Client: My target is type III pantothenate kinase, from bacteria: MKKIIAIDVGNSETTVGVGNSDNWESYRYTTRKTITSDELLMMFRTTIDLSKADDELLHGAIVCSVVPQITDSVVSAINKFSSKEVLVVGPGVKTGLKVNIDNPKELGPDRIANSVGGYKKINKEVIIVDLGTATTFDVVNHNKEYLGGSIAPGIKISLDALISRTSSLKSVELKEPNKVIGKNTYEAIQSGLVLGHASMIDSMLEKIVLESELSPGVVVTGGLGTLIQPVLNINTSYERNLTLDGLEEIYNLNN
My starting design is an 89-residue minibinder: GDSDDDDDDEEFNAALRSAIKKILRVLFKIYFKLAEIQEELQERLANDPDLSDDDREEIERLIEIISRISQILREIMEALFEIYQEVSQ

This is the structural model for those sequences.
């Protein structure tokens, strides 16, 4: 398979991937909305290890971004770094996904990439749960139709909201608690955030399955996926690089 | 072969490329963290109503120091990357 650069610019995290769905080298950075193209070029030069042989195999690049302030800087930096054309996910780009919602333009390119990647991984109707800045649910039927989804505050956002309103706590470590009934404020917050979030995901998945009448696979992704996936009751698979896998598929549809 | 110098040169160059790349990654992590800190300090100057004049002056000094360090790091990384490219040919 050909090697590409795939970049997912999220509100909180930017993921830089080099390779393909069999072999991603991926790197995660805090998204800085003021980052310049020169800084991004430096990031790529220091992070991405392209030998002379690997450079001959580099076919191109694809970017999805929900942060328009830096999208052009990312494209410029990739052009300087690799001399390759950059495909930006957006209007006019083939995705293989029929978007069946009231306003298809409202569907973020990251959710498009996750939906494409999830359908390809499962090869049937699928629900994607992305544990990122927000927790999102995205539903794709067996015909590759995007039926819609749900958006909830992510665990980190929820933690920050609780800490900002609680004068006695500085931080709570996000890990699976031993018991659901906390014996102090720290334990109670940890339980509510971790086990409560997992319970919300389980219940939302059950409601989605009942409403849609699908028999879907469920794919979990996002940075906090490894924390939450083990405490879910519903059977799921975890795909750390799902967004990049989706970007590769979109890239291949458009060359 | 007649000479081990060619094998030693390539082995040295490979070790040098690896060392330079490791240094670049460490320096970039430091640079990126300094950029985050600088942005946080700049937001405090713009948005924190409780800052005294003395606090503002100290934050401005910290931003100046961080800016100087960041410029030096950028120059070092650029020089190391040029060496990395030369050794890669």
């Amino acid at each position: 398979m050909k090697k590409i650069i795939a970049i997912d610019v999220g509100n909180s995290e930017t993921t830089v991937g080099v390779g393909n769905s069999d072999n991603w080298e991926s790197y995660r950075y805090t998204t800085r909305k003021t980052i310049t193209s020169d800084e991004l070029l430096m990031m790529f030069r220091t992070t991405i290890d392209l030998s002379k042989a690997d450079d001959e195999l580099l076919h191109g690049a694809i970017v999805c971004s929900v942060v328009p302030q830096i999208t052009d800087s990312v494209v410029s930096a990739i052009n300087k770094f690799s001399s390759k054309e950059v495909l930006v996910v957006g209007p006019g780009v083939k995705t293989g996904l029929k978007v069946n919602i009231d306003n298809p333009k409202e569907l973020g390119p990251d959710r498009i990439a996750n939906s494409v990647g999830g359908y390809k991984k499962i090869n049937k109707e699928v629900i994607i749960v992305d544990l990122g800045t927000a927790t999102t649910f995205d539903v794709v039927n067996h015909n590759k139709e995007y039926l819609g989804g749900s958006i909830a505050p992510g665990i980190k956002i929820s933690l920050d909201a609780l800490i900002s309103r609680t004068s006695s706590l500085k931080s709570v470590e996000l890990k699976e608690p031993n018991k659901v009934i906390g014996k102090n404020t720290y334990e109670a917050i940890q339980s509510g955030l971790v086990l409560g979030h997992a319970s919300m995901i389980d219940s939302m998945l059950e409601k989605i399955v009942l409403e849609s009448e699908l028999s879907p696979g469920v794919v979990v992704t996002g940075g906090l996926g490894t924390l939450i996936q083990p405490v879910l009751n519903i059977n799921t698979s975890y795909e750390r690089n799902l967004t990049l896998d989706g970007l590769e598929e979109i890239y291949n549809l458009n060359n | 072969g007649d000479s081990d110098d060619d094998d030693d040169d390539e082995e040295f160059n490979a070790a040098l490329r690896s060392a330079i790349k490791k240094i670049l990654r460490v320096l970039f992590k430091i640079y990126f963290k300094l950029a985050e800190i600088q942005e946080e300090l700049q937001e405090r100057l713009a948005n924190d109503p409780d800052l005294s004049d003395d606090d503002r002056e100290e934050i401005e000094r910290l931003i100046e120091i961080i800016s100087r360090i960041s410029q030096i790091l950028r120059e070092i990384m650029e020089a190391l990357f040029e060496i990395y490219q030369e050794v890669s040919q």
Where do they meet?

Consultant: Two binder helices cover target M42, M43 and T46, a largely nonpolar patch bordered by the target's charged R32, E39, R45 and D49. Every structure and binding verdict here is computed rather than measured. Each variant makes swaps in the parent, the best binder so far.

Client: Is binding better after F28->Y, or not?

Consultant: Not. It's predicted to be far worse. Binder F28 lies against target Y29, M42, M43 and T46; tyrosine retains only M43. Its added hydroxyl probably fits this greasy patch poorly.

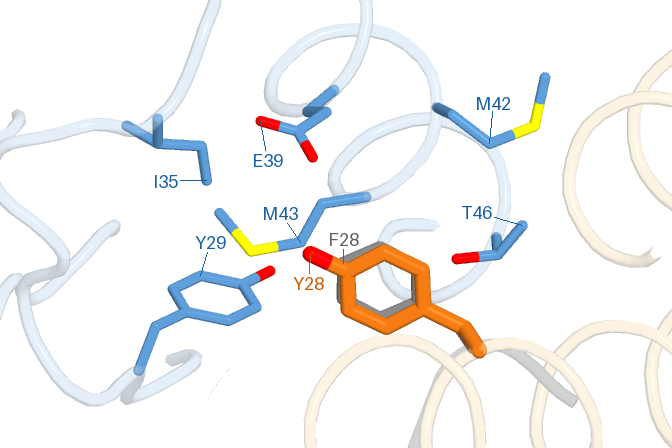
F28->Y near target Y29, M42, M43 and T46, with the old side chain gray, the new one orange and target residues blue. The close-ups each come from a single predicted structure, whose polar contacts are dashed; the description keeps to bonds found in a majority of the models.

Client: F28->E/Y84->W: keep or toss?

Consultant: Toss; predicted binding worsens. Glutamate loses target Y29 and M42 and puts a charge on nonpolar surface. Tryptophan touches target D49 without tyrosine's hydrogen bond. Either swap could be responsible.

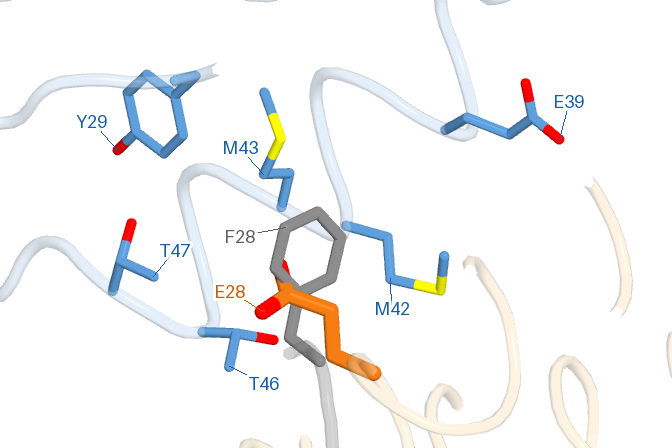
F28->E beside target Y29, M42, M43 and T46.

Client: Does F28->V weaken or strengthen the grip?

Consultant: Weakens it greatly, in the prediction. Valine reaches only target T46, and binder E36 loses its hydrogen bond to target T30. Being hydrophobic is apparently insufficient without the ring's reach.

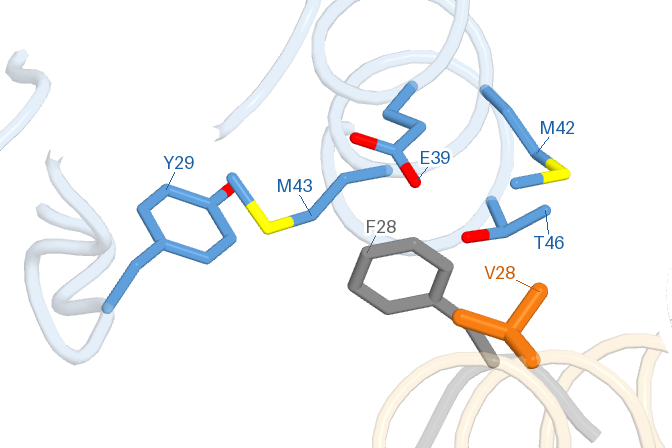
F28->V near target Y29, M42, M43 and T46.

Client: If E39->D/Y84->R were adopted, would it be worth keeping?

Consultant: Yes, predicted binding improves, making this the parent. On the first helix, aspartate preserves the salt bridge to target R32 and hydrogen bond to T34. On the second, arginine replaces a hydrogen bond to target D49 with a salt bridge and also bonds to R45's backbone.

Binder E78 gains a salt bridge to target R45 and binder R25 engages target Y27, while binder K21 loses its backbone bonds to the target. The added charge pairing may help, but neither swap is tested alone.

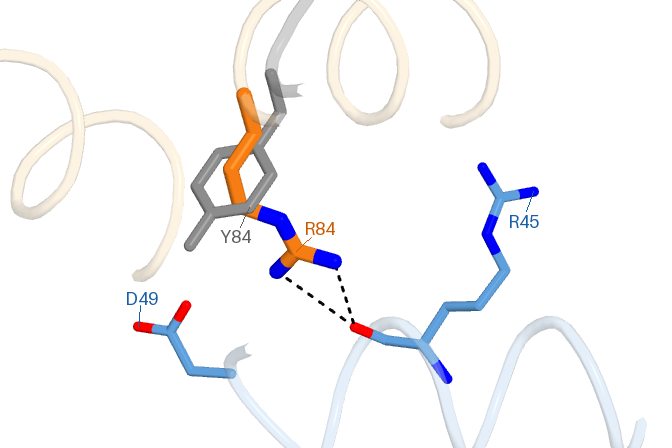
Y84->R beside target R45 and D49.

Client: Tell me whether the R25->Y/E36->N variant gains or loses affinity.

Consultant: It loses predicted affinity. Tyrosine still touches target Y27, but without arginine's hydrogen bond. Asparagine stays against target R32, now lacking a complementary charge, and lets go of T30. Both polar losses plausibly matter.

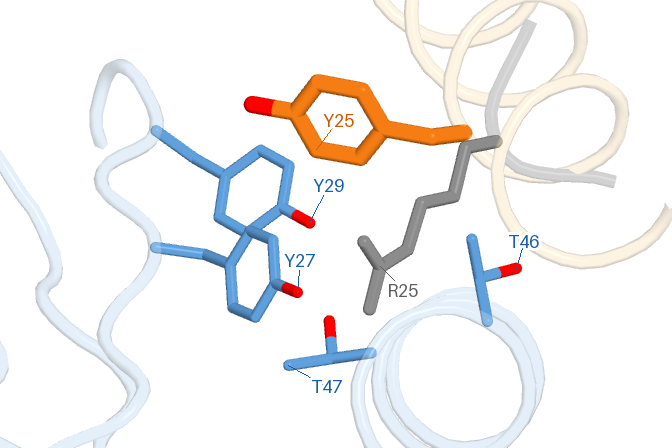
R25->Y near target Y27, Y29 and T46.

Client: What consequence does K21->D/F28->L have?

Consultant: Modelled binding becomes weaker. Position 21 has no stable contact before or after. Leucine holds target M42, M43 and T46 but misses Y29, suggesting an incomplete substitute for the ring, though the new negative charge could also contribute.

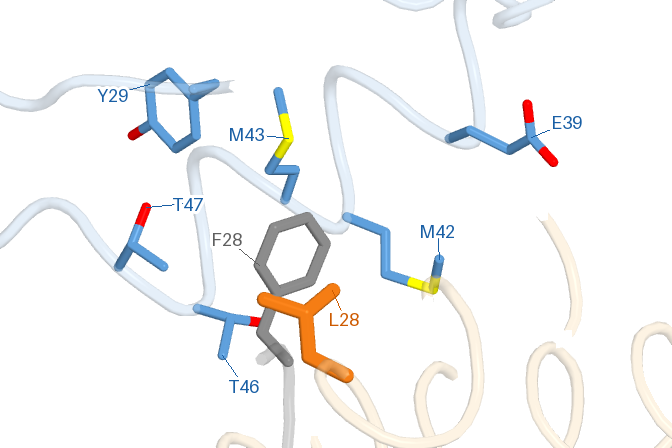
F28->L among target Y29, M42, M43 and T46.

Client: Does binding improve after E36->D/F81->Y, or not?

Consultant: Not. The prediction is far worse, with no reliable placement of the binder. In the parent, E36 bonds to target T30, and F81 covers target M42, R45 and T46. A shorter acid or an added hydroxyl might disrupt these, but there are no trustworthy new contacts to check.

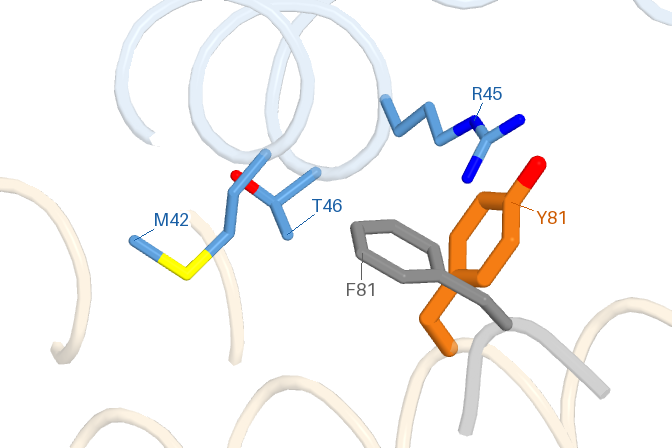
F81->Y with target M42, R45 and T46.

Client: R84->K/S88->P: keep or toss, binding-wise?

Consultant: Toss; computed binding declines. Lysine retains the salt bridge to target D49 but drops the bond to R45's backbone, so charge alone may not suffice. Proline gives up a faint touch on target S51 and could also disturb the helix end.

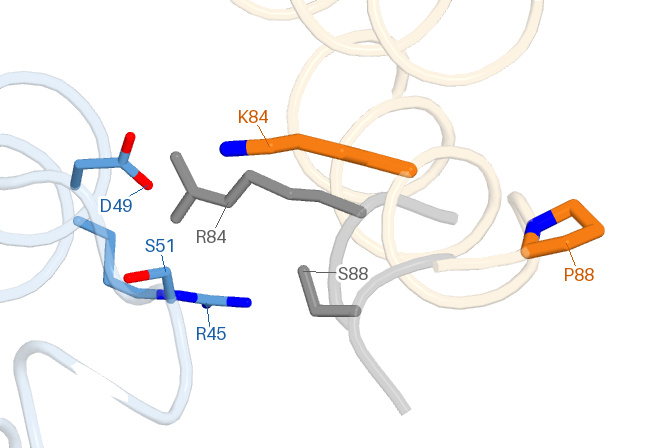
R84->K/S88->P near target R45, D49 and S51.

Client: Would R25->I/A35->E loosen or tighten the hold?

Consultant: Neither; the predicted hold is essentially unchanged. Isoleucine trades the hydrogen bond to target Y27 for packing against Y27 and T46. Alanine rests against target R32, whereas glutamate sits near the like-charged target E39. A gain and a penalty might cancel. The parent stays.

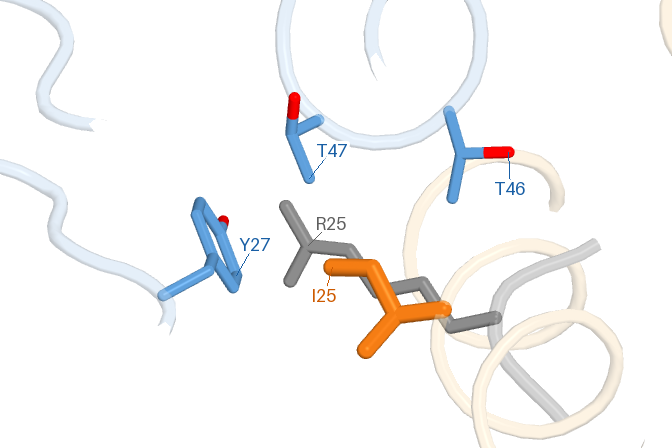
R25->I near target Y27, T46 and T47.

Client: Would F28->M/Y31->D be worth adopting?

Consultant: No, predicted binding falls sharply, and the complex has no dependable arrangement. The parent's Y31 hydrogen-bonds to target E39 and leans on M42. Aspartate might repel that glutamate, while methionine removes the central ring at 28. Their effects can't be separated.

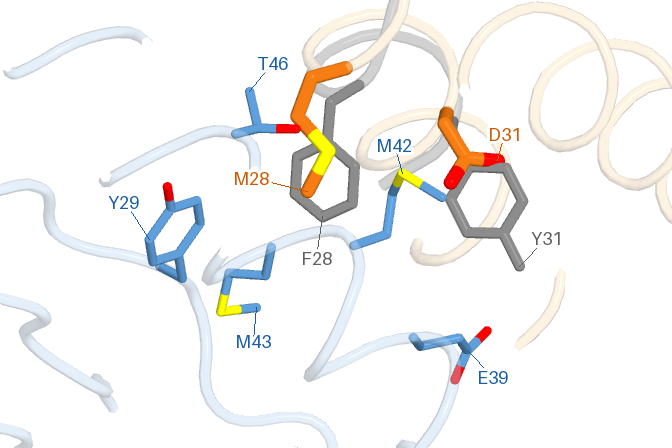
F28->M/Y31->D with target Y29, E39, M42, M43 and T46.

Client: Tell me whether K21->S gains or loses affinity.

Consultant: It gains predicted affinity and becomes the parent. The lysine has no lasting contact, and serine only grazes target D49. Binder R25 shifts from target Y27 to T46. This swap earns the credit alone, though the contacts don't clearly explain why.

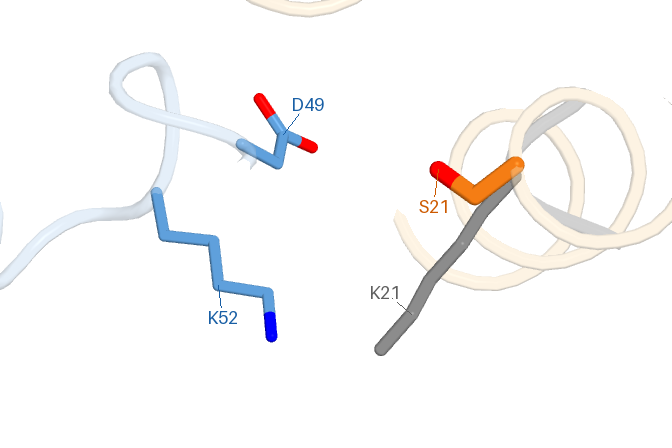
K21->S near target D49 and K52.

Client: What does F32->W/F81->L do to binding?

Consultant: Very little, by prediction, so the parent stands. Binder F32 touches target T30, R32 and M43; tryptophan keeps the latter two, adds Y29 and I35, and hydrogen-bonds to T30's backbone. Leucine at 81 covers the same target M42, R45 and T46 as phenylalanine. More contacts need not mean a better design.

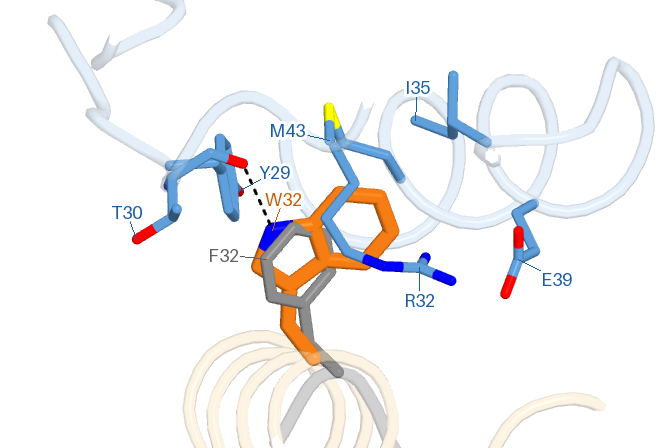
F32->W among target Y29, T30, R32, I35 and M43.

Client: Is binding better after R25->Y/E36->N on this parent, or not?

Consultant: Not. It's computed to be far worse. Tyrosine leaves target T46 for Y27 and L50, and asparagine again loses target T30. On the second helix, binder R84 and S88 lose hydrogen bonds to target R45's backbone and S51, suggesting the disturbance spreads.

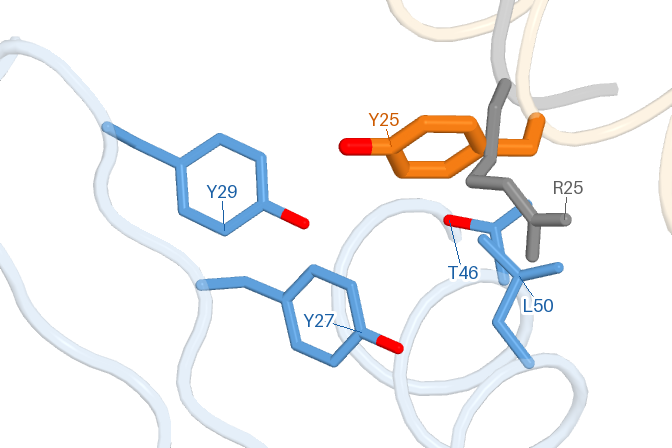
R25->Y near target Y27, T46 and L50.

Client: S18->D: keep or toss?

Consultant: Either. Predicted binding is about the same, probably because neither serine nor aspartate makes lasting contact with the target. The parent keeps serine.

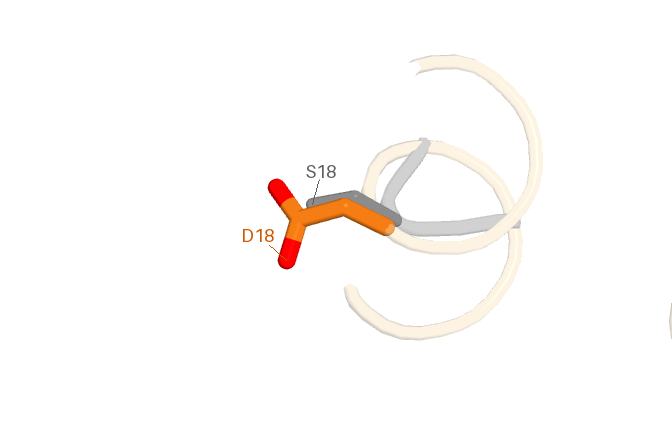
S18->D, with no target residue close enough to draw.

Client: Which design comes out best overall?

Consultant: The one carrying K21->S/E39->D/Y84->R, which has a confidently modelled interface and is predicted to bind better than the start: GDSDDDDDDEEFNAALRSAISKILRVLFKIYFKLAEIQDELQERLANDPDLSDDDREEIERLIEIISRISQILREIMEALFEIRQEVSQ

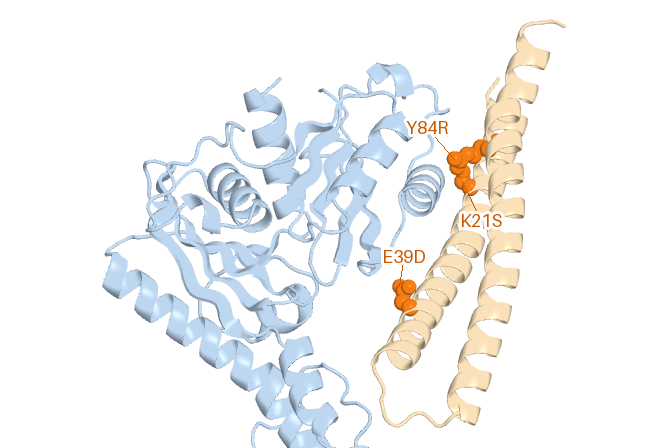
The final complex, with the target pale blue, the binder pale orange and side chains differing from the start as orange spheres.

Client: So what does this target want from a binder?

Consultant: The predictions favor a hydrophobic center with well-matched polar edges. Keep phenylalanine at binder 28, spanning target Y29, M42, M43 and T46. Flank it with Y31, which bonds to target E39, an aromatic at 32 and a nonpolar side chain at 81; tryptophan and leucine are tolerated there as a pair.

At the edges, they favor binder E36 reaching target T30, an acid at 39 facing target R32, E78 facing target R45, and arginine at 84 engaging target D49 and R45's backbone. Serine is preferred to lysine at 21.

Above all, avoid smaller or more polar residues at 28. Variants that shorten E36, put aspartate at 31 or tyrosine at 25 or 81, or combine lysine at 84 with proline at 88 also fare worse, although those paired swaps leave individual blame uncertain.